User: The target is bacterial rubrerythrin.

Target sequence: MANTKENLEVAFSGESGAYQKYSAFAKQAEKDGFKNIAKLFRTTAEAERIHAEGHLKAMDKIGSTLENLEAAIGGETYEFEDMYPPMYEQAVADGHKAKKMFGWAIEAEKVHAELYKKALKAVKEGKDIDEVGIYLCPLCGYIEIGFPENNCPICGVKPAGFVQI

Starting minibinder: QTVEEKQREANRELNAALAVPRRAVEQQLSDNAGRMSEAEKVRLRQQLGRTEEPLVRPVIDYNRDLLLAEMDAEEENQ

Co-folded model of the target and the binder:
Amino acid sequence: MANTKENLEVAFSGESGAYQKYSAFAKQAEKDGFKNIAKLFRTTAEAERIHAEGHLKAMDKIGSTLENLEAAIGGETYEFEDMYPPMYEQAVADGHKAKKMFGWAIEAEKVHAELYKKALKAVKEGKDIDEVGIYLCPLCGYIEIGFPENNCPICGVKPAGFVQI
Amino acid sequence: QTVEEKQREANRELNAALAVPRRAVEQQLSDNAGRMSEAEKVRLRQQLGRTEEPLVRPVIDYNRDLLLAEMDAEEENQ
């Protein structure tokens, strides 16, 4: 039998996945012409997000910014070093279309970890990062601080395709 | 209209939309300097983030959908 701590991990993961699934189902319902069903999917997606947020708070895993940066670096590093590479290799062996996003995720998460390391250094010095804009490649998840002058190094998206956050 | 032109237009519209609540918060902080606790300033900035998030998400999705459609068209022509 799983304890409450283990149950929170499972529930958080499941609710977070449901949020993404129902958001996608809402988009399909809109395309199919079912506007009220689309609204229902969007509404239940928000409910799952609310549940996931509550579970995360109960897990007591939101600490100081310094602690959260260390956790994020560890998580990104685990994902690109340990989790994704065997998944990517299996998808290549299978000839499966999933290999593209697995490969992009590996490279994007390396970038995320490096950005978080720079942020961690700043926080340890009592500083925030510079206010120069954070730009997202919406195709692969590559992130650059400051306006990108070149195409996304992972997927080739041109600077006009980035979204400033 | 090219994909790039659509993306630039969407990004300009997003930037213009974000500028409104950002200026409003900056004005509130300026107008009330010395009368706001640090906790009140934090809450105001948190409210700004909550206002911005639903404006940004659709633009990310729109730009991504344009790029995916372009990729699908290129794959069909091969």

Expert: All the structures and binding effects discussed here are computed predictions, and none has been measured.

User: The first round is Leu68Ile in the binder. What happens?

Expert: Leu68, on helix 2, rests against the target's Leu139. The mutation is computed to be favorable, so this variant becomes the current lead. Ile68 only grazes Leu139, and the contacts do not explain the gain.

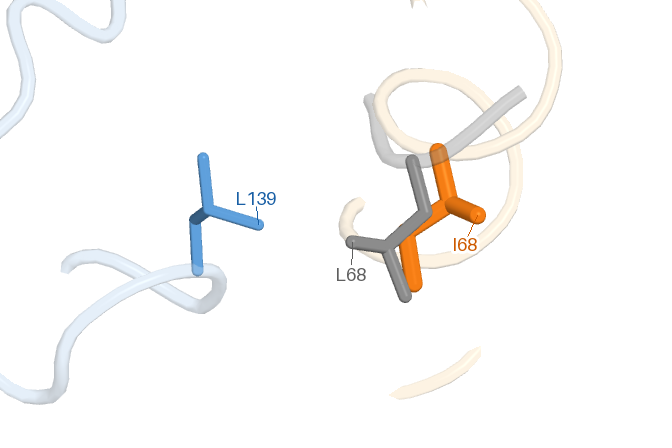
Leu68Ile beside target Leu139, with the old side chain in gray, the new one in orange and the target in blue. Here and below, any dashes link polar atoms that lie close in one sampled model; only those that persist from model to model count as bonds in the text.

User: What about Asn63Ile, on the same helix?

Expert: Asn63 lies against target Pro138 and Val163 and hydrogen-bonds to the backbone of Gly161. The change is computed to be strongly unfavorable, and Asn63 stays. The variant has no reliable placement on the target. Isoleucine's side chain cannot make that hydrogen bond, which may be part of the reason.

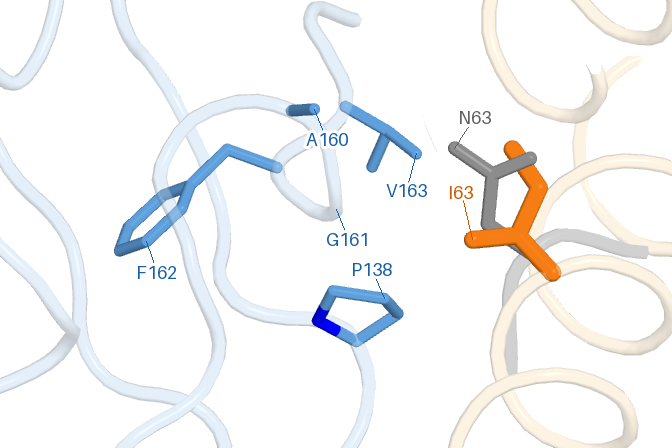
Asn63Ile with target Pro138, Gly161 and Val163.

User: How does Gln7Met fare on helix 1?

Expert: Gln7 sits against the target's Gly161. Methionine is computed to be much less favorable in the current lead and is not adopted. No dependable bound structure emerges, so the cause is unclear.

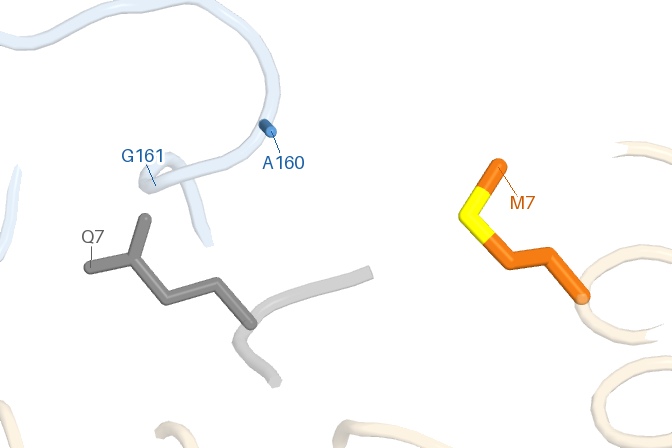
Gln7Met overlaid on the earlier pose, near target Ala160 and Gly161.

User: And Arg64Lys?

Expert: Arg64, on helix 2, contacts target Pro138 and Leu139, close to the like charge of Lys27. The swap is computed to be highly unfavorable, so arginine remains. The binding geometry becomes uncertain. Since lysine keeps the charge, arginine's reach or flat guanidinium group may be what matters.

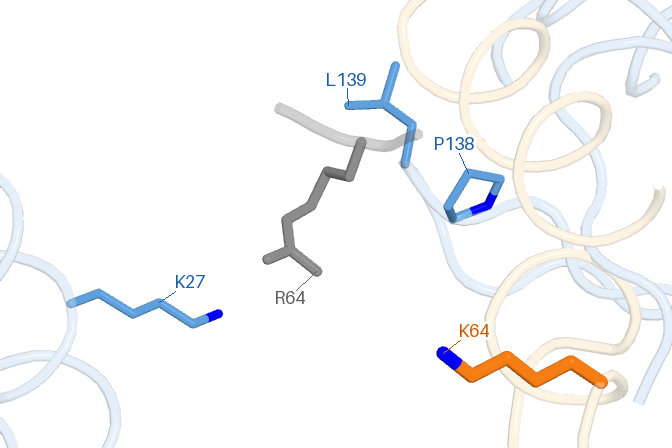
Arg64Lys on the earlier pose, with target Lys27, Pro138 and Leu139.

User: What does Glu4Met do?

Expert: Glu4, early in helix 1, forms a salt bridge with target Lys158 and touches Ala160. The computed effect is very unfavorable, and the mutation is dropped. There is no trustworthy model of the complex, but a neutral methionine would forfeit the charge pairing, a plausible cost.

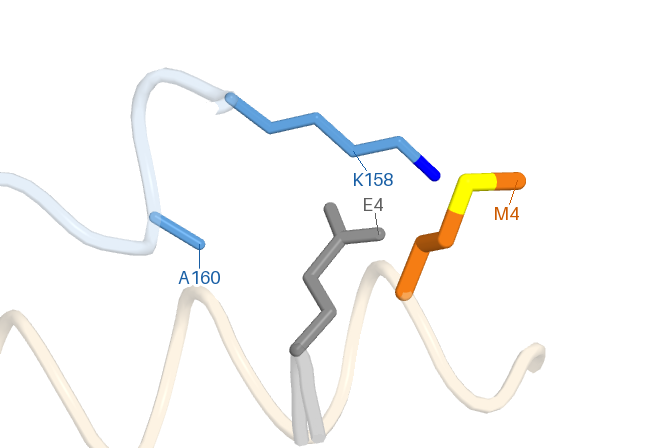
Glu4Met superimposed on the earlier pose, beside target Lys158 and Ala160.

User: How about Arg57Leu?

Expert: Arg57, on helix 2, only brushes the target's Tyr19. Leucine is computed to be strongly unfavorable, leaving the current lead unchanged. The variant cannot be placed with confidence, and so faint an original contact does not account for so large a loss.

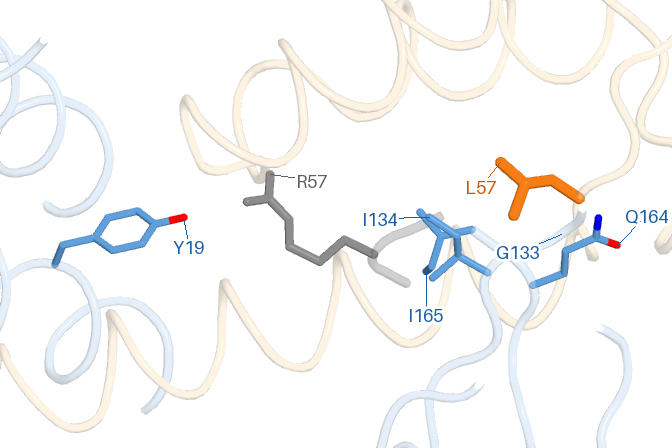
Arg57Leu on the earlier pose, with target Tyr19, Ile134 and Ile165.

User: What comes of Leu14Phe?

Expert: Leu14, on helix 1, makes glancing contact with target Val163 and Gln164. This round is computed to be far less favorable, so leucine is kept. The prediction settles on no clear binding mode. The larger, rigid ring may not fit the available space.

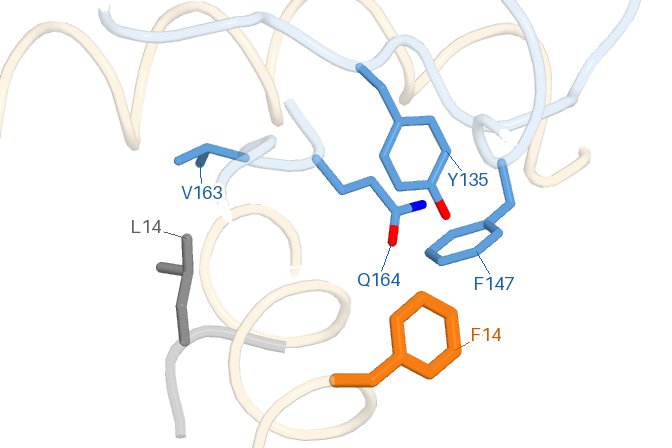
Leu14Phe overlaid on the earlier pose, among target Tyr135, Phe147, Val163 and Gln164.

User: And Asn15Gln, one position along?

Expert: Asn15 scarcely reaches the target's Gln164. Glutamine is computed to be favorable and joins Ile68 in the current lead. Gln15 lies against Gln164 and hydrogen-bonds to its backbone, while binder Glu4 gains packing against target Lys158. The extra methylene probably brings the amide within bonding distance.

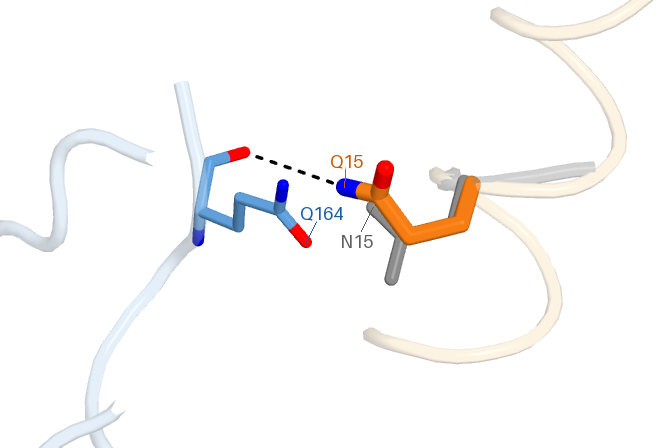
Asn15Gln next to target Gln164.

User: What happens with Gln15Leu?

Expert: Gln15 has both the packing and the backbone bond at target Gln164. Replacing it is computed to be very unfavorable, so glutamine stays. Leu15 still touches Gln164 but loses the bond. Elsewhere, binder Arg57 gains a hydrogen bond to target Tyr19, and binder Asn63 loses its bond to target Gly161. Together with the asparagine result, this suggests that position 15 needs both reach and a polar tip.

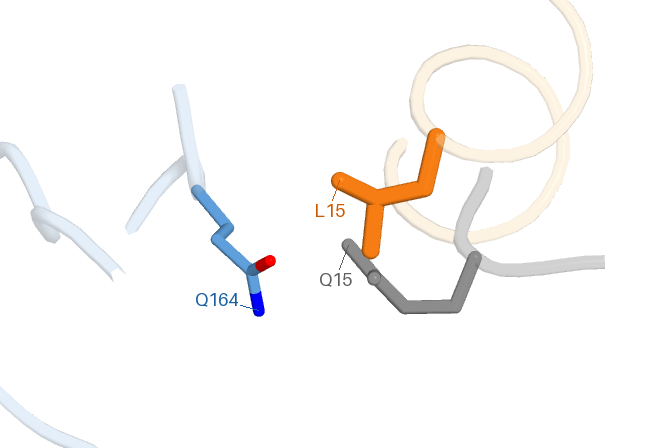
Gln15Leu next to target Gln164.

User: How does Asn11Ser turn out?

Expert: Asn11, on helix 1, hydrogen-bonds to the target backbone at Ala160 and Phe162. Serine is computed to be unfavorable and is not carried forward. Ser11 only skims those residues, probably because its shorter side chain cannot bridge the backbone groups as an amide does.

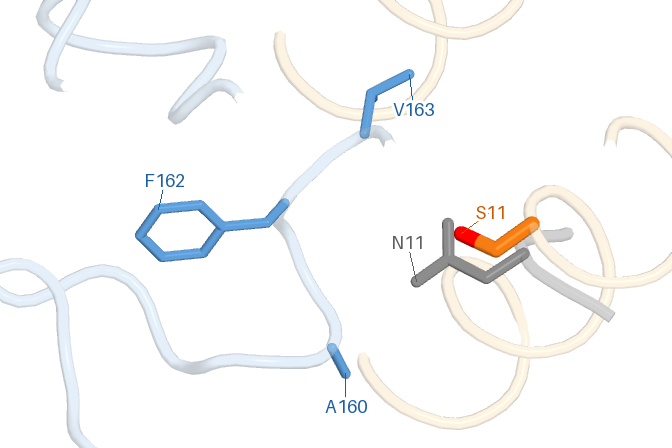
Asn11Ser with target Ala160, Phe162 and Val163.

User: What is the effect of Leu67Pro?

Expert: Leu67 leans on the target's Val157. The mutation is computed to be unfavorable by a wide margin, and Leu67 is retained. No convincing complex is predicted. Proline lacks the backbone NH used in helical hydrogen bonding, so it likely distorts helix 2 while also shrinking a hydrophobic contact.

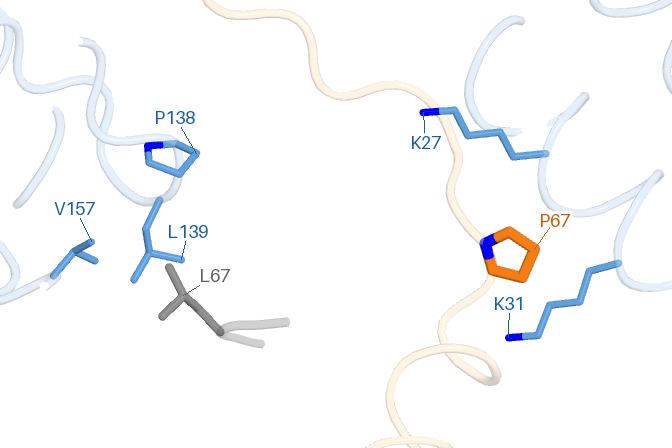
Leu67Pro on the earlier pose, near target Pro138, Leu139 and Val157.

User: Back at position 14, what about Leu14Arg?

Expert: Leu14 still lies at the fringe of target Val163 and Gln164. Arginine is computed to be highly unfavorable and is set aside. The binder's position is again unresolved. With both phenylalanine and arginine faring poorly, limited room is a possible explanation, though the contacts do not establish it.

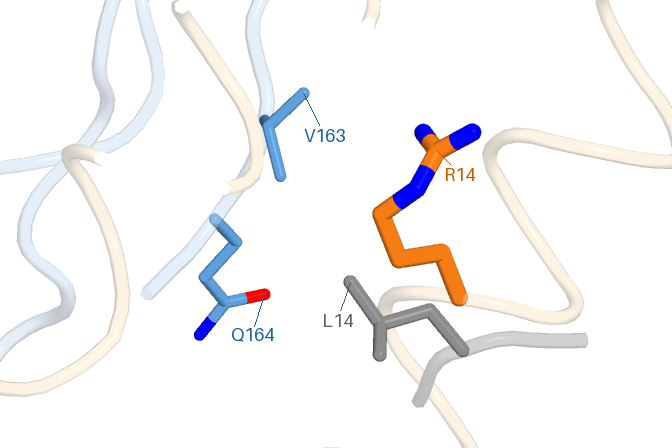
Leu14Arg superimposed on the earlier pose, beside target Val163 and Gln164.

User: What does Gln7Met do in the current lead?

Expert: Gln7 now contacts target Ala160 and Gly161 and hydrogen-bonds to the Gly161 backbone. Here the mutation is computed to be favorable, and the current lead takes on Met7 alongside Gln15 and Ile68.

Met7 covers the same two residues without the hydrogen bond. On helix 2, Leu67 gains contact with target Pro138, and Glu75 forms a salt bridge with target Lys100. Meanwhile, binder Glu4, Ile60 and Arg64 lose their packing against target Lys158, Pro138 and Leu139, respectively.

Only Asn15Gln separates this background from the one in which methionine fares so badly. Perhaps Gln15 anchors helix 1 well enough for a flexible, nonpolar side chain to settle over the small target residues. A mutation's predicted effect can reverse after a single change elsewhere.

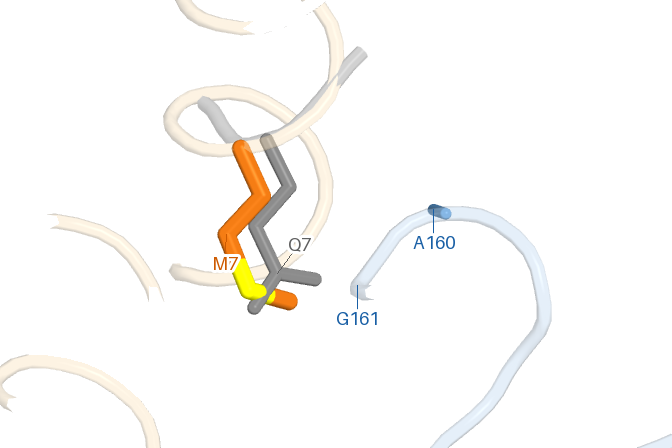
Gln7Met with target Ala160 and Gly161.

User: And Met71Gln?

Expert: Met71, on helix 2, rests on target Lys100 and Trp104. The change is computed to be roughly neutral, so the current lead keeps methionine. Gln71 hydrogen-bonds to Lys100 instead, and binder Arg64 gains hydrogen bonds to the target backbone at Pro138 and Leu139. The new polar contacts may offset the lost packing.

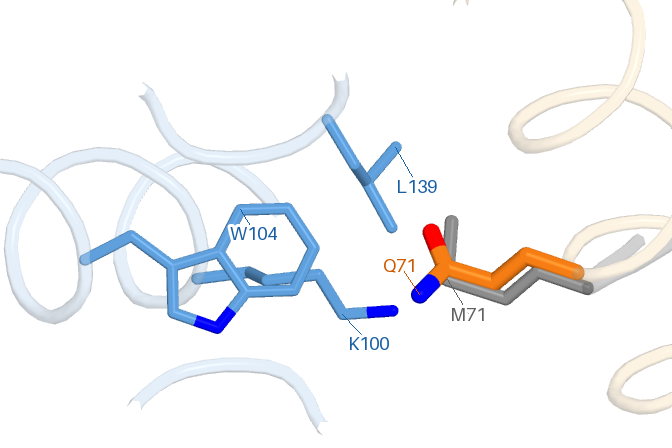
Met71Gln among target Lys100, Trp104 and Leu139.

User: How does Arg22Trp fare?

Expert: Arg22, on helix 1, hydrogen-bonds to the backbone of Ile165, the last residue of the target chain. Tryptophan is computed to be strongly unfavorable, and arginine stays. The variant yields no reliable bound arrangement. A bulky, neutral ring probably cannot replace a long, positively charged hydrogen-bond donor at the chain's end.

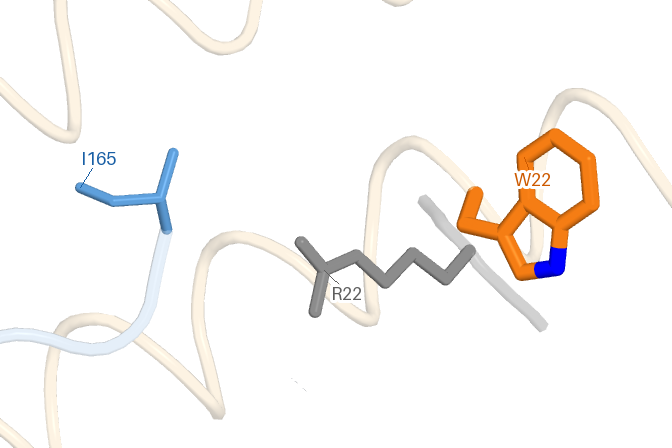
Arg22Trp overlaid on the earlier pose, beside target Ile165.

User: Which design is best overall?

Expert: The one carrying Gln7Met, Asn15Gln and Leu68Ile. It is computed to be far more favorable than the starting design, and its interface is predicted with confidence.

Final sequence: QTVEEKMREANRELQAALAVPRRAVEQQLSDNAGRMSEAEKVRLRQQLGRTEEPLVRPVIDYNRDLLIAEMDAEEENQ

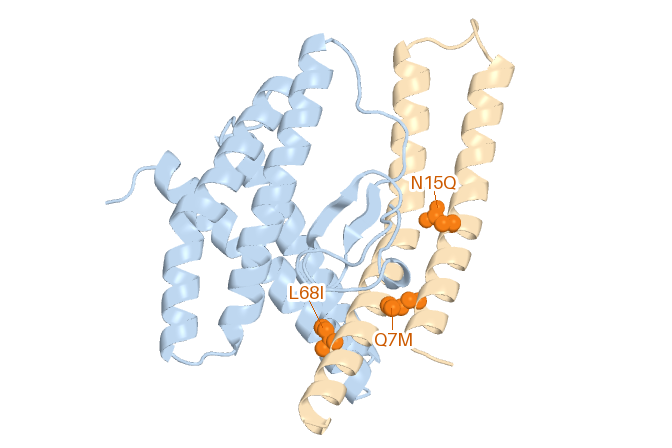
The whole final complex, with the target in pale blue, the binder in pale orange, and Met7, Gln15 and Ile68 as orange spheres.

User: What does this target want from a binder?

Expert: The predictions favor polar side chains that reach the backbone of the target's C-terminal stretch. From the binder, Asn11 bonds to Ala160 and Phe162, Asn63 to Gly161, Gln15 to Gln164, and Arg22 to Ile165. Length appears to matter as well as polarity.

Around those bonds, the models favor nonpolar packing. Binder Met7 covers target Ala160 and Gly161, a benefit seen only with Gln15 present. Binder Val59 and Ile60 meet target Val163, although neither is varied, and binder Leu67 sits against target Pro138, Leu139 and Val157. Isoleucine is preferred to leucine at binder position 68, and arginine to lysine at 64, while 71 accepts methionine or glutamine. Binder Glu4, Asp61 and Glu75 pair with target Lys158, Lys27 and Lys100, respectively, with only Glu4 probed by mutation.

The predictions argue against hydrophobic replacements at binder positions 4, 15, 22 and 63, shorter side chains at 11 and 15, bulkier ones at 14, and proline within helix 2. They also favor keeping Leu14 and Arg57, so a residue with little target contact is not necessarily free to change.